# Side-chain swaps in a minibinder against a bacterial mobilization protein

The target is a bacterial mobilization protein.

Target sequence: MTKDKNSNMEKTSRKRPPKTRHIDVRFTEEHYNLIVHNARLSGRSKSTYLHDLGIGHKPSLPMTAEQEEALKGLIGARSELVYVRNALHALPQAERLKLFKRADFMERWLQGISTLIEELSRIRDKFLDML

Starting minibinder: SNELVEIGKELFNVLQKVEESGGDDEPYKQEVLDILNKLRDVLKRVRIEEKDRSEFLKQIKEFIKLVKSGKEPLDEVISDIFMLVLDIGLKMFS

Predicted starting complex, target first:
Amino acid sequence: MTKDKNSNMEKTSRKRPPKTRHIDVRFTEEHYNLIVHNARLSGRSKSTYLHDLGIGHKPSLPMTAEQEEALKGLIGARSELVYVRNALHALPQAERLKLFKRADFMERWLQGISTLIEELSRIRDKFLDML
Amino acid sequence: SNELVEIGKELFNVLQKVEESGGDDEPYKQEVLDILNKLRDVLKRVRIEEKDRSEFLKQIKEFIKLVKSGKEPLDEVISDIFMLVLDIGLKMFS
Repeated sequence: MTKDKNSNMEKTSRKRPPKTRHIDVRFTEEHYNLIVHNARLSGRSKSTYLHDLGIGHKPSLPMTAEQEEALKGLIGARSELVYVRNALHALPQAERLKLFKRADFMERWLQGISTLIEELSRIRDKFLDML
Repeated sequence: SNELVEIGKELFNVLQKVEESGGDDEPYKQEVLDILNKLRDVLKRVRIEEKDRSEFLKQIKEFIKLVKSGKEPLDEVISDIFMLVLDIGLKMFS
């Protein structure tokens, strides 16, 4: 992105050390229009708006899309097992016993526990490597 | 690797044997006791809070007494042990 032609940006920094460095950033037309719109809503030039966002942003530790997807899958799998556990606990023992005698039911929840433990171990190892 | 899942599979196999026997529990009590001892050993090694470990160990001791006493049908006892296995698994990752 080229510098904003509006020289009023320079006046808004007057009581601070002069801005002597710049950064060139390219945007799609759509993203550029969003920035212009948001800057206008905030009462700032494009340059001041981006400057204030950049120096005010506290970066978080990035998570890869793969790590994020795995964590979401793990949370979902654990939640499903908690739901199943609570549903089983609420049943009379005789009804619970009938379910445990079904091979199709037992195969699925044993596989669910296995998947949960494997995913938790994999994610835990990845987070331990980040320490 | 996944010793808890293997214990669950062993319990299911014993439950099937008890079911096929028409409810003759006595031949299978030792298999359940062996599984409970394995579960106790696994529980000593898993990463959980000490208060939870202590409670689960207490429950295992009570199940061992229950199996030996014969006061409850073995399939009902196995069903409760399945619930214990599930609770342990969830606490490992809470």

All structures and changes in binding described here come from computation, not experiment.

## The end of helix 4 and the face of helix 1

Round 1 swaps E19→D in binder helix 1 and F93→Y near the end of helix 4, and predicted binding stays about the same. The shorter D19 keeps the salt bridge to target K101. Y93 lies against target I117 and L120, as the phenylalanine does, and also reaches L116. Both swaps preserve the basic chemistry, which may be why little changes. Neither is kept.

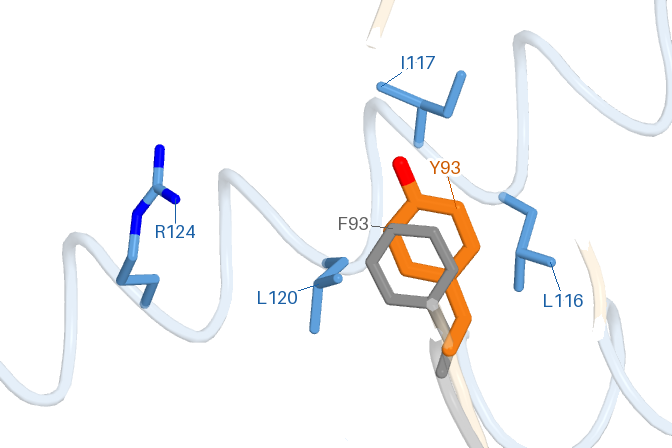
F93→Y beside target L116, I117, L120 and R124, with the old side chain gray, the new one orange and target residues blue. These views use one predicted model apiece and draw its polar contacts as dashes; the text counts only contacts that most of the models share.

Round 2 combines G8→L in helix 1 with R45→K in helix 2, and the variant outperforms the starting design in silico. L8 only grazes target L110 and I113, and position 45 has no lasting contact, so direct contacts explain little. Nearby, binder V5 gains target I117 and binder F12 gains target L110, though some packing is lost elsewhere. Leucine favors a helix more than glycine does and may steady helix 1, but neither swap is tested alone. Both carry forward.

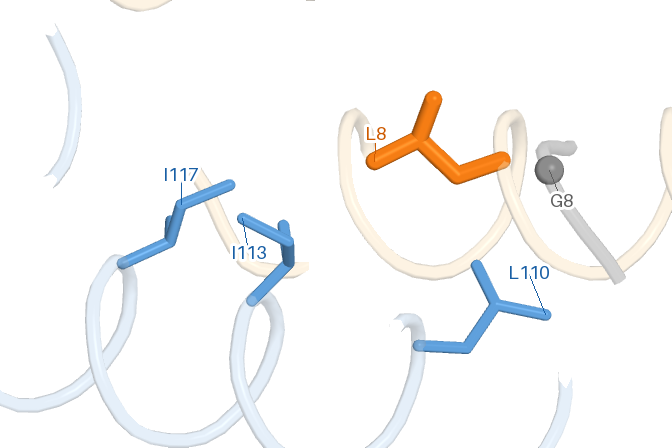
G8→L near target L110, I113 and I117.

Round 3 tries F93→Y alone, and the predicted effect is neutral. In the best design so far, F93 now rests against target R78, L120, S121 and R124, with its backbone hydrogen-bonded to R78. Tyrosine adds a hydrogen bond to S121 but gives up the packing against R78, apparently an even trade. F93 stays.

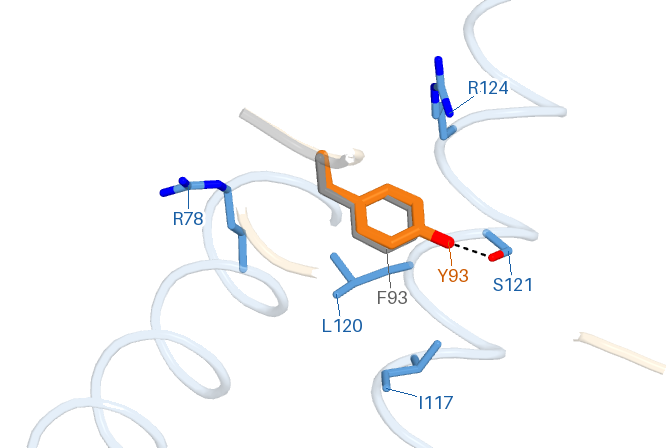
F93→Y among target R78, L120, S121 and R124.

Round 4 makes L90→E in helix 4 and S94→N at the binder's tail, giving a poorer predicted binder. E90 forms salt bridges with target R78 and R85, and N94 hydrogen-bonds to R78. However, position 90 loses target L81, and binder L86 comes off target R85. The neighboring arginines make an acid look attractive, but covering the hydrophobic surface between them may matter more. The pair is dropped.

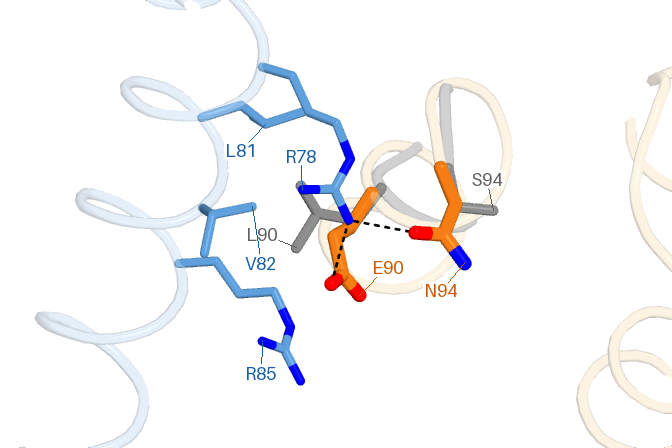
L90→E and S94→N with target R78, L81, V82 and R85.

In round 5, L90→Y and F93→V together are predicted to destabilize the complex severely. Y90 keeps target V82 and R85 but loses L81 and R78. V93 touches only R78, leaving target L120, S121 and R124 behind. Tyrosine may be too bulky for one site and valine too short for the other, though their effects cannot be separated. Both are discarded.

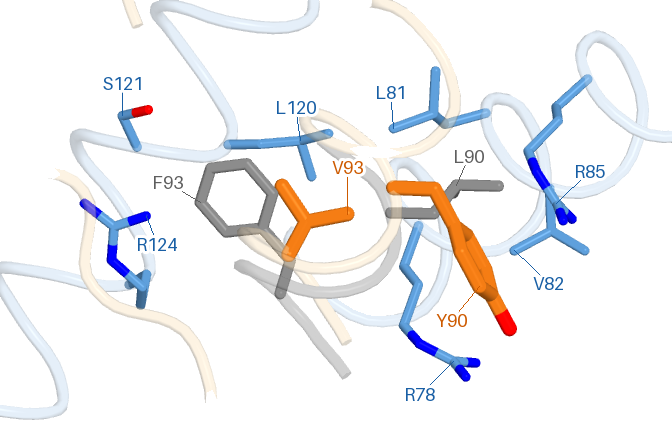
L90→Y and F93→V with target R78, L81, V82, R85, L120 and R124.

Round 6 changes helix 1 with V5→M and F12→V, and the result underperforms in silico. The longer M5 adds target L110 and I113 to its contacts with S114 and I117, while the smaller V12 keeps target M106 and L110 but loses A103. Over on helix 4, binder L86 loses target W109 and binder L90 loses target R78. The local gain may come at the cost of the other helix's fit, and neither swap is kept.

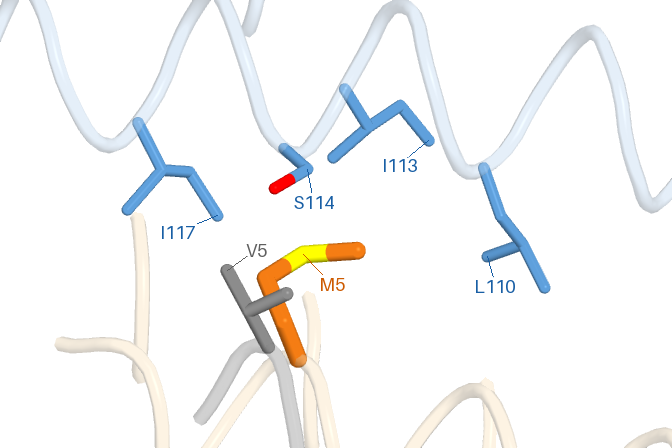
V5→M against target L110, I113, S114 and I117.

Round 7 makes the single swap L90→V, which is predicted to stabilize the complex. Valine holds on to target L81, V82 and R85, while losing leucine's packing and backbone hydrogen bond with R78. No new contact accounts for the gain. One inference is that a compact hydrophobic side chain fits more comfortably here, and unlike glutamate or tyrosine it still reaches L81. V90 joins the best design so far.

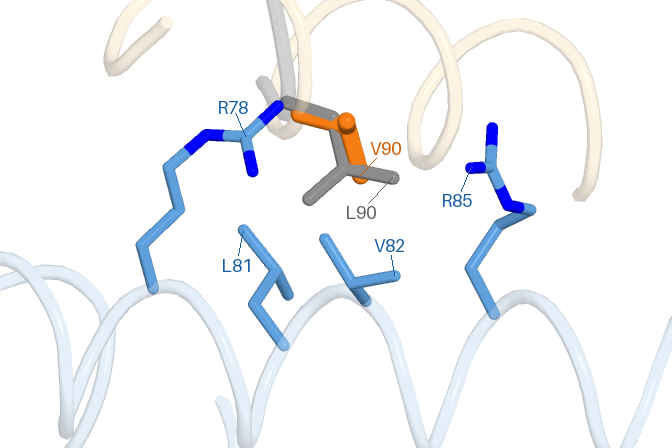
L90→V beside target R78, L81, V82 and R85.

## Helix 3, helix 1 and the chain ends

Round 8 reverses a charge in helix 3 with K51→E, and predicted binding is essentially unchanged. Neither side chain makes a persistent contact with the target, so the interface probably feels little of the reversal. K51 remains.

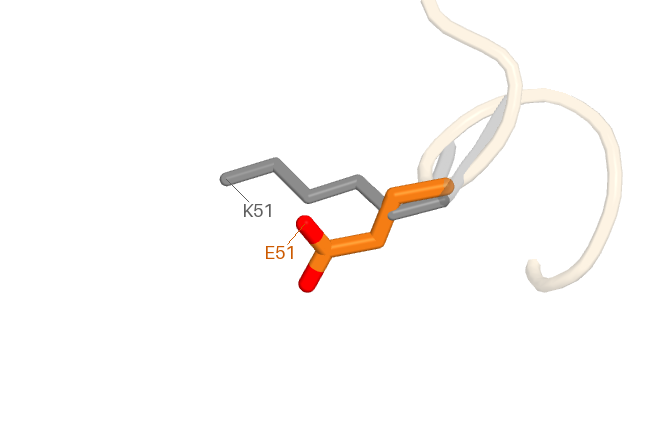
K51→E, with no target residue near enough to draw.

Round 9 pairs F12→M with S94→D, a combination expected to hurt binding. M12 retains target M106 and L110 but loses A103, as valine does at this position. At the tail, D94 turns a glancing contact with target R78 into a salt bridge. A charge pair at a mobile chain end may be worth little, although either swap could be behind the decline. Both are left out.

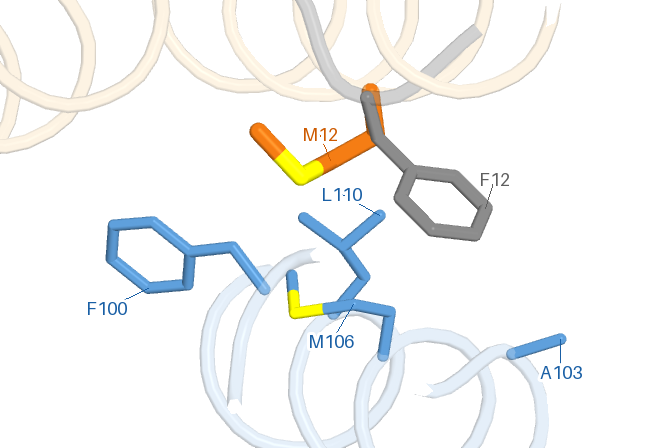
F12→M near target F100, A103, M106 and L110.

Round 10 introduces S1→N and F93→K, and the predicted effect is strongly negative. N1 merely brushes target I117. K93 keeps none of the ring's contacts with target R78, L120, S121 and R124, and binder V90 slips off target L81. The lysine is the likelier cause, since it replaces a broad hydrophobic surface with a positive charge at a site flanked by arginines. Neither swap survives.

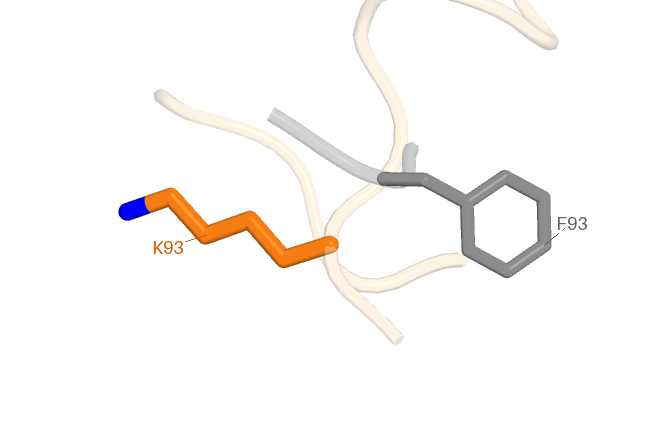
F93→K with the old binder laid onto the new pose, and no target residue within drawing range.

## Along helix 4 and across to helix 1

With F82→M in round 11, the variant performs on a par with the best design so far in silico. This mid-helix position keeps target F100 and M106 but loses W109, while binder L8 picks up target W109 and L110. Binder Q16 also loses its hydrogen bond to the backbone of target K101. Neighboring hydrophobic side chains seem able to compensate for the missing ring, but F82 is retained.

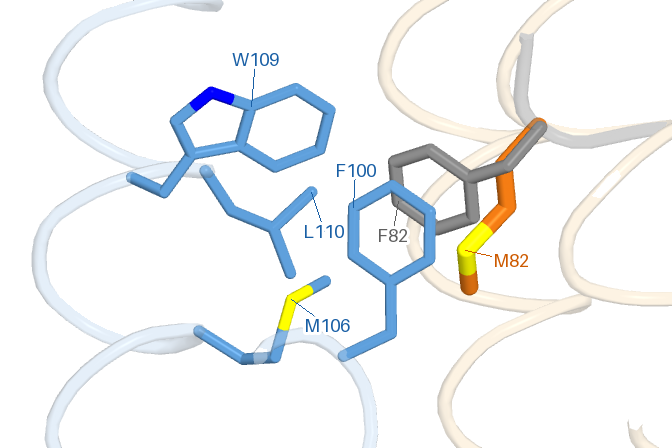
F82→M with target F100, M106, W109 and L110.

Round 12 moves one residue along to M83→Y and yields a much poorer predicted binder. Methionine nestles against target L88, H89 and R96, whereas tyrosine touches R85 and H89 and loses L88 and R96. As a lone swap, this shows directly how sensitive the position is. A slim, flexible chain probably fits where a rigid ring cannot, and M83 stays.

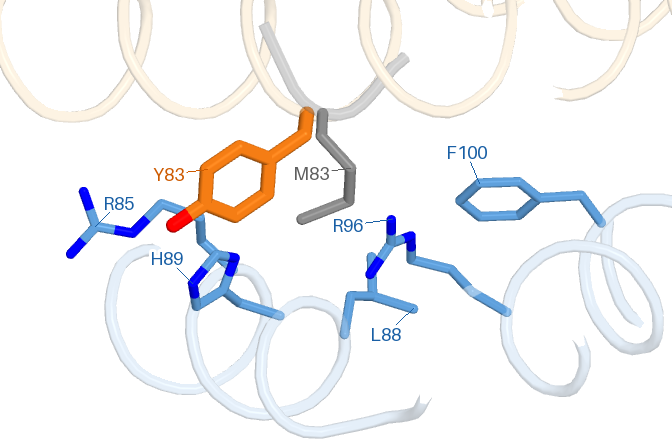
M83→Y among target R85, L88, H89, R96 and F100.

Round 13 tests K68→E in helix 3 alongside V90→E, and the pair is predicted to destabilize the complex. Position 68 has no regular target partner either way. E90 makes a salt bridge to target R78 but loses L81, and binder L86 again parts from target R85. The same losses appear in round 4, which strengthens the inference that position 90 should be nonpolar. Both swaps are dropped.

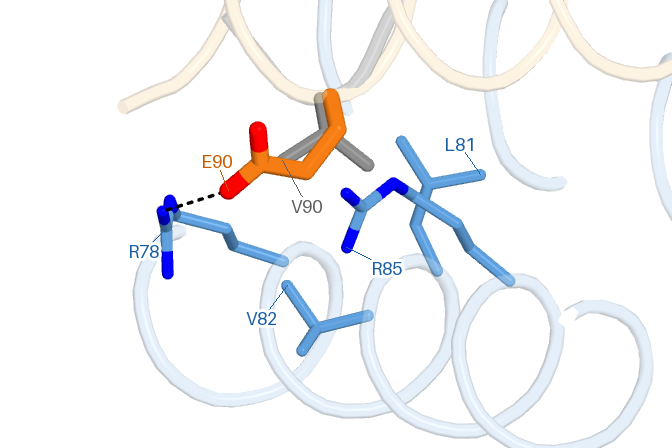
V90→E beside target R78, L81, V82 and R85.

Round 14 puts S79→W and M83→E into helix 4, and the variant underperforms by a wide margin in silico. W79 leaves target F100 for L88, R96, M106 and W109. E83 gains a hydrogen bond to target H89 and a salt bridge to R96, but loses L88. Meanwhile, binder L15 and Q16 lose target K101, and binder F12 loses target A103. The bulky indole may pry helix 1 away, or the acid may be costly to bury. Neither is kept.

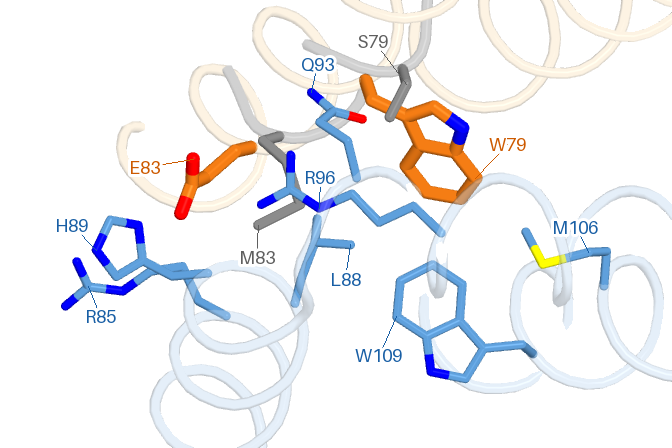
S79→W and M83→E with target L88, H89, R96, M106 and W109.

In round 15, D87→W plus F93→E is expected to hurt binding badly. The swaps remove the aspartate that pairs with target R85 and the ring that lies against target R78, L120, S121 and R124. The variant cannot be placed reliably on the target, so there are no new contacts to interpret. The best design so far stands.

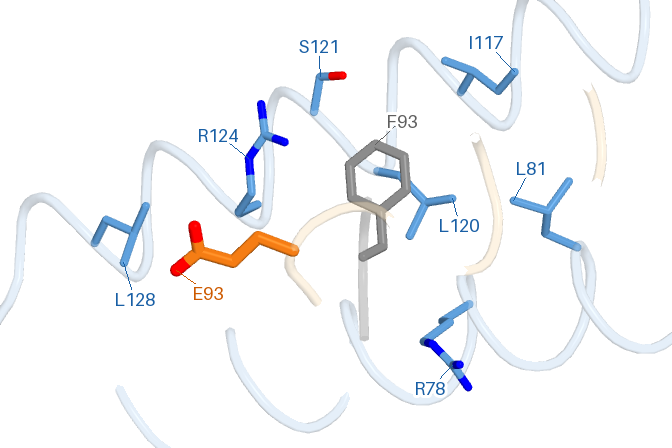
F93→E with the variant laid onto the earlier design's pose, near target R78, I117, L120, S121 and R124.

Round 16 combines F12→I with D87→T, and the predicted effect is positive. I12 keeps target M106 and L110 and trades A103 for F100. T87 replaces the salt bridge to target R85 with a hydrogen bond. Binder Q16 shifts its hydrogen bond from the backbone of target K101 to that of F100, and binder L8 settles against target L110.

Valine and methionine at position 12 also lose A103, but neither gains F100, so isoleucine may seat helix 1 better on this hydrophobic patch. The threonine could matter just as much, and both swaps carry forward.

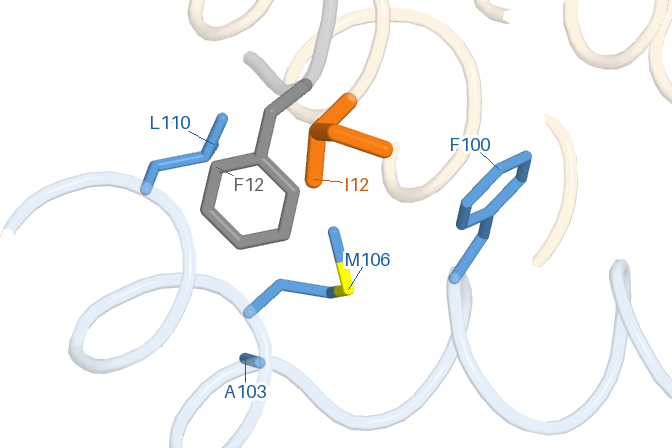
F12→I against target F100, A103, M106 and L110.

Round 17 tries S79→E with F93→Y and produces a far poorer predicted binder. E79 keeps the contacts that serine now makes with target Q93, L97 and F100, and adds a salt bridge to R96. Y93 loses target R78 and I117, while binder F82 and L86 both lose target W109. Since F93→Y is neutral in earlier backgrounds, suspicion falls on the larger, charged residue at 79, although it is not tested alone. The pair is rejected.

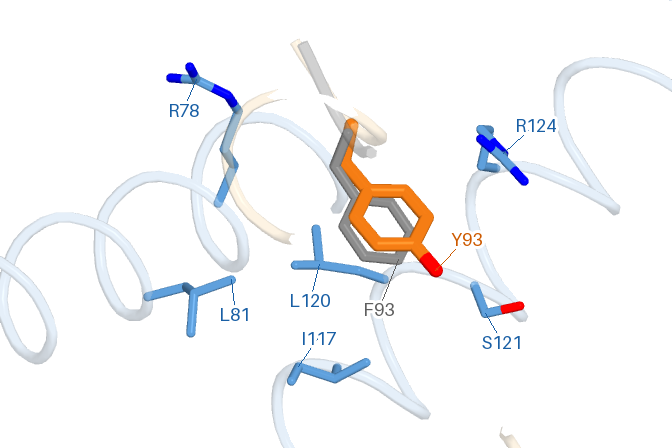
F93→Y near target R78, I117, L120, S121 and R124.

## The interface as a whole

The best design overall comes from round 16. It carries G8→L, F12→I, R45→K, D87→T and L90→V, and it outperforms the starting design by a large margin in silico.

Final sequence: SNELVEILKELINVLQKVEESGGDDEPYKQEVLDILNKLRDVLKKVRIEEKDRSEFLKQIKEFIKLVKSGKEPLDEVISDIFMLVLTIGVKMFS

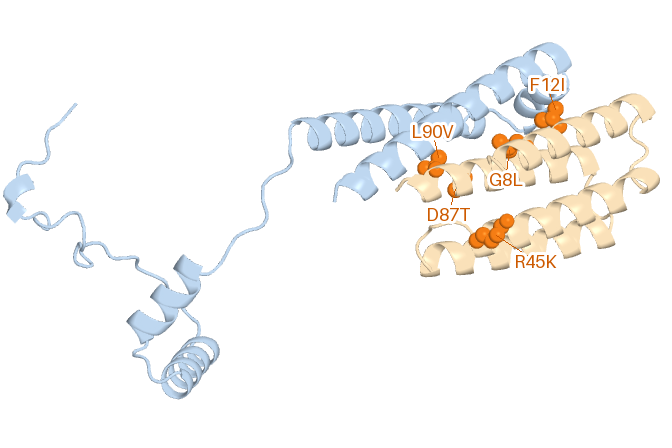
The final complex, with the target pale blue, the binder pale orange and side chains that differ from the start shown as orange spheres.

The predictions favor a closely fitted, mostly hydrophobic face built from binder helices 1 and 4. On helix 4, that means an aromatic ring at 93 against target R78 and the I117 to R124 stretch, and a compact nonpolar residue at 90 over target L81 and V82. Flexible methionine is preferred at 83, beside target L88, H89 and R96, and position 79 probably needs to stay small. Position 82 accepts phenylalanine or methionine, while threonine at 87 serves as a polar partner for target R85.

On helix 1, the favored design has leucine at 8 against target L110 and isoleucine at 12 against target F100, M106 and L110, though each arrives with a second swap. Binder E19 and D75 form salt bridges with target K101, and aspartate appears tolerable at 19.

The predictions argue against removing the ring at 93, putting tyrosine at 83 or 90, and introducing glutamate at 79, 83 or 90, with the caution that much of this evidence comes from paired swaps. The target's arginines invite extra salt bridges, yet every variant that gains one is a poorer predicted binder, so preserving the hydrophobic fit looks like the better priority.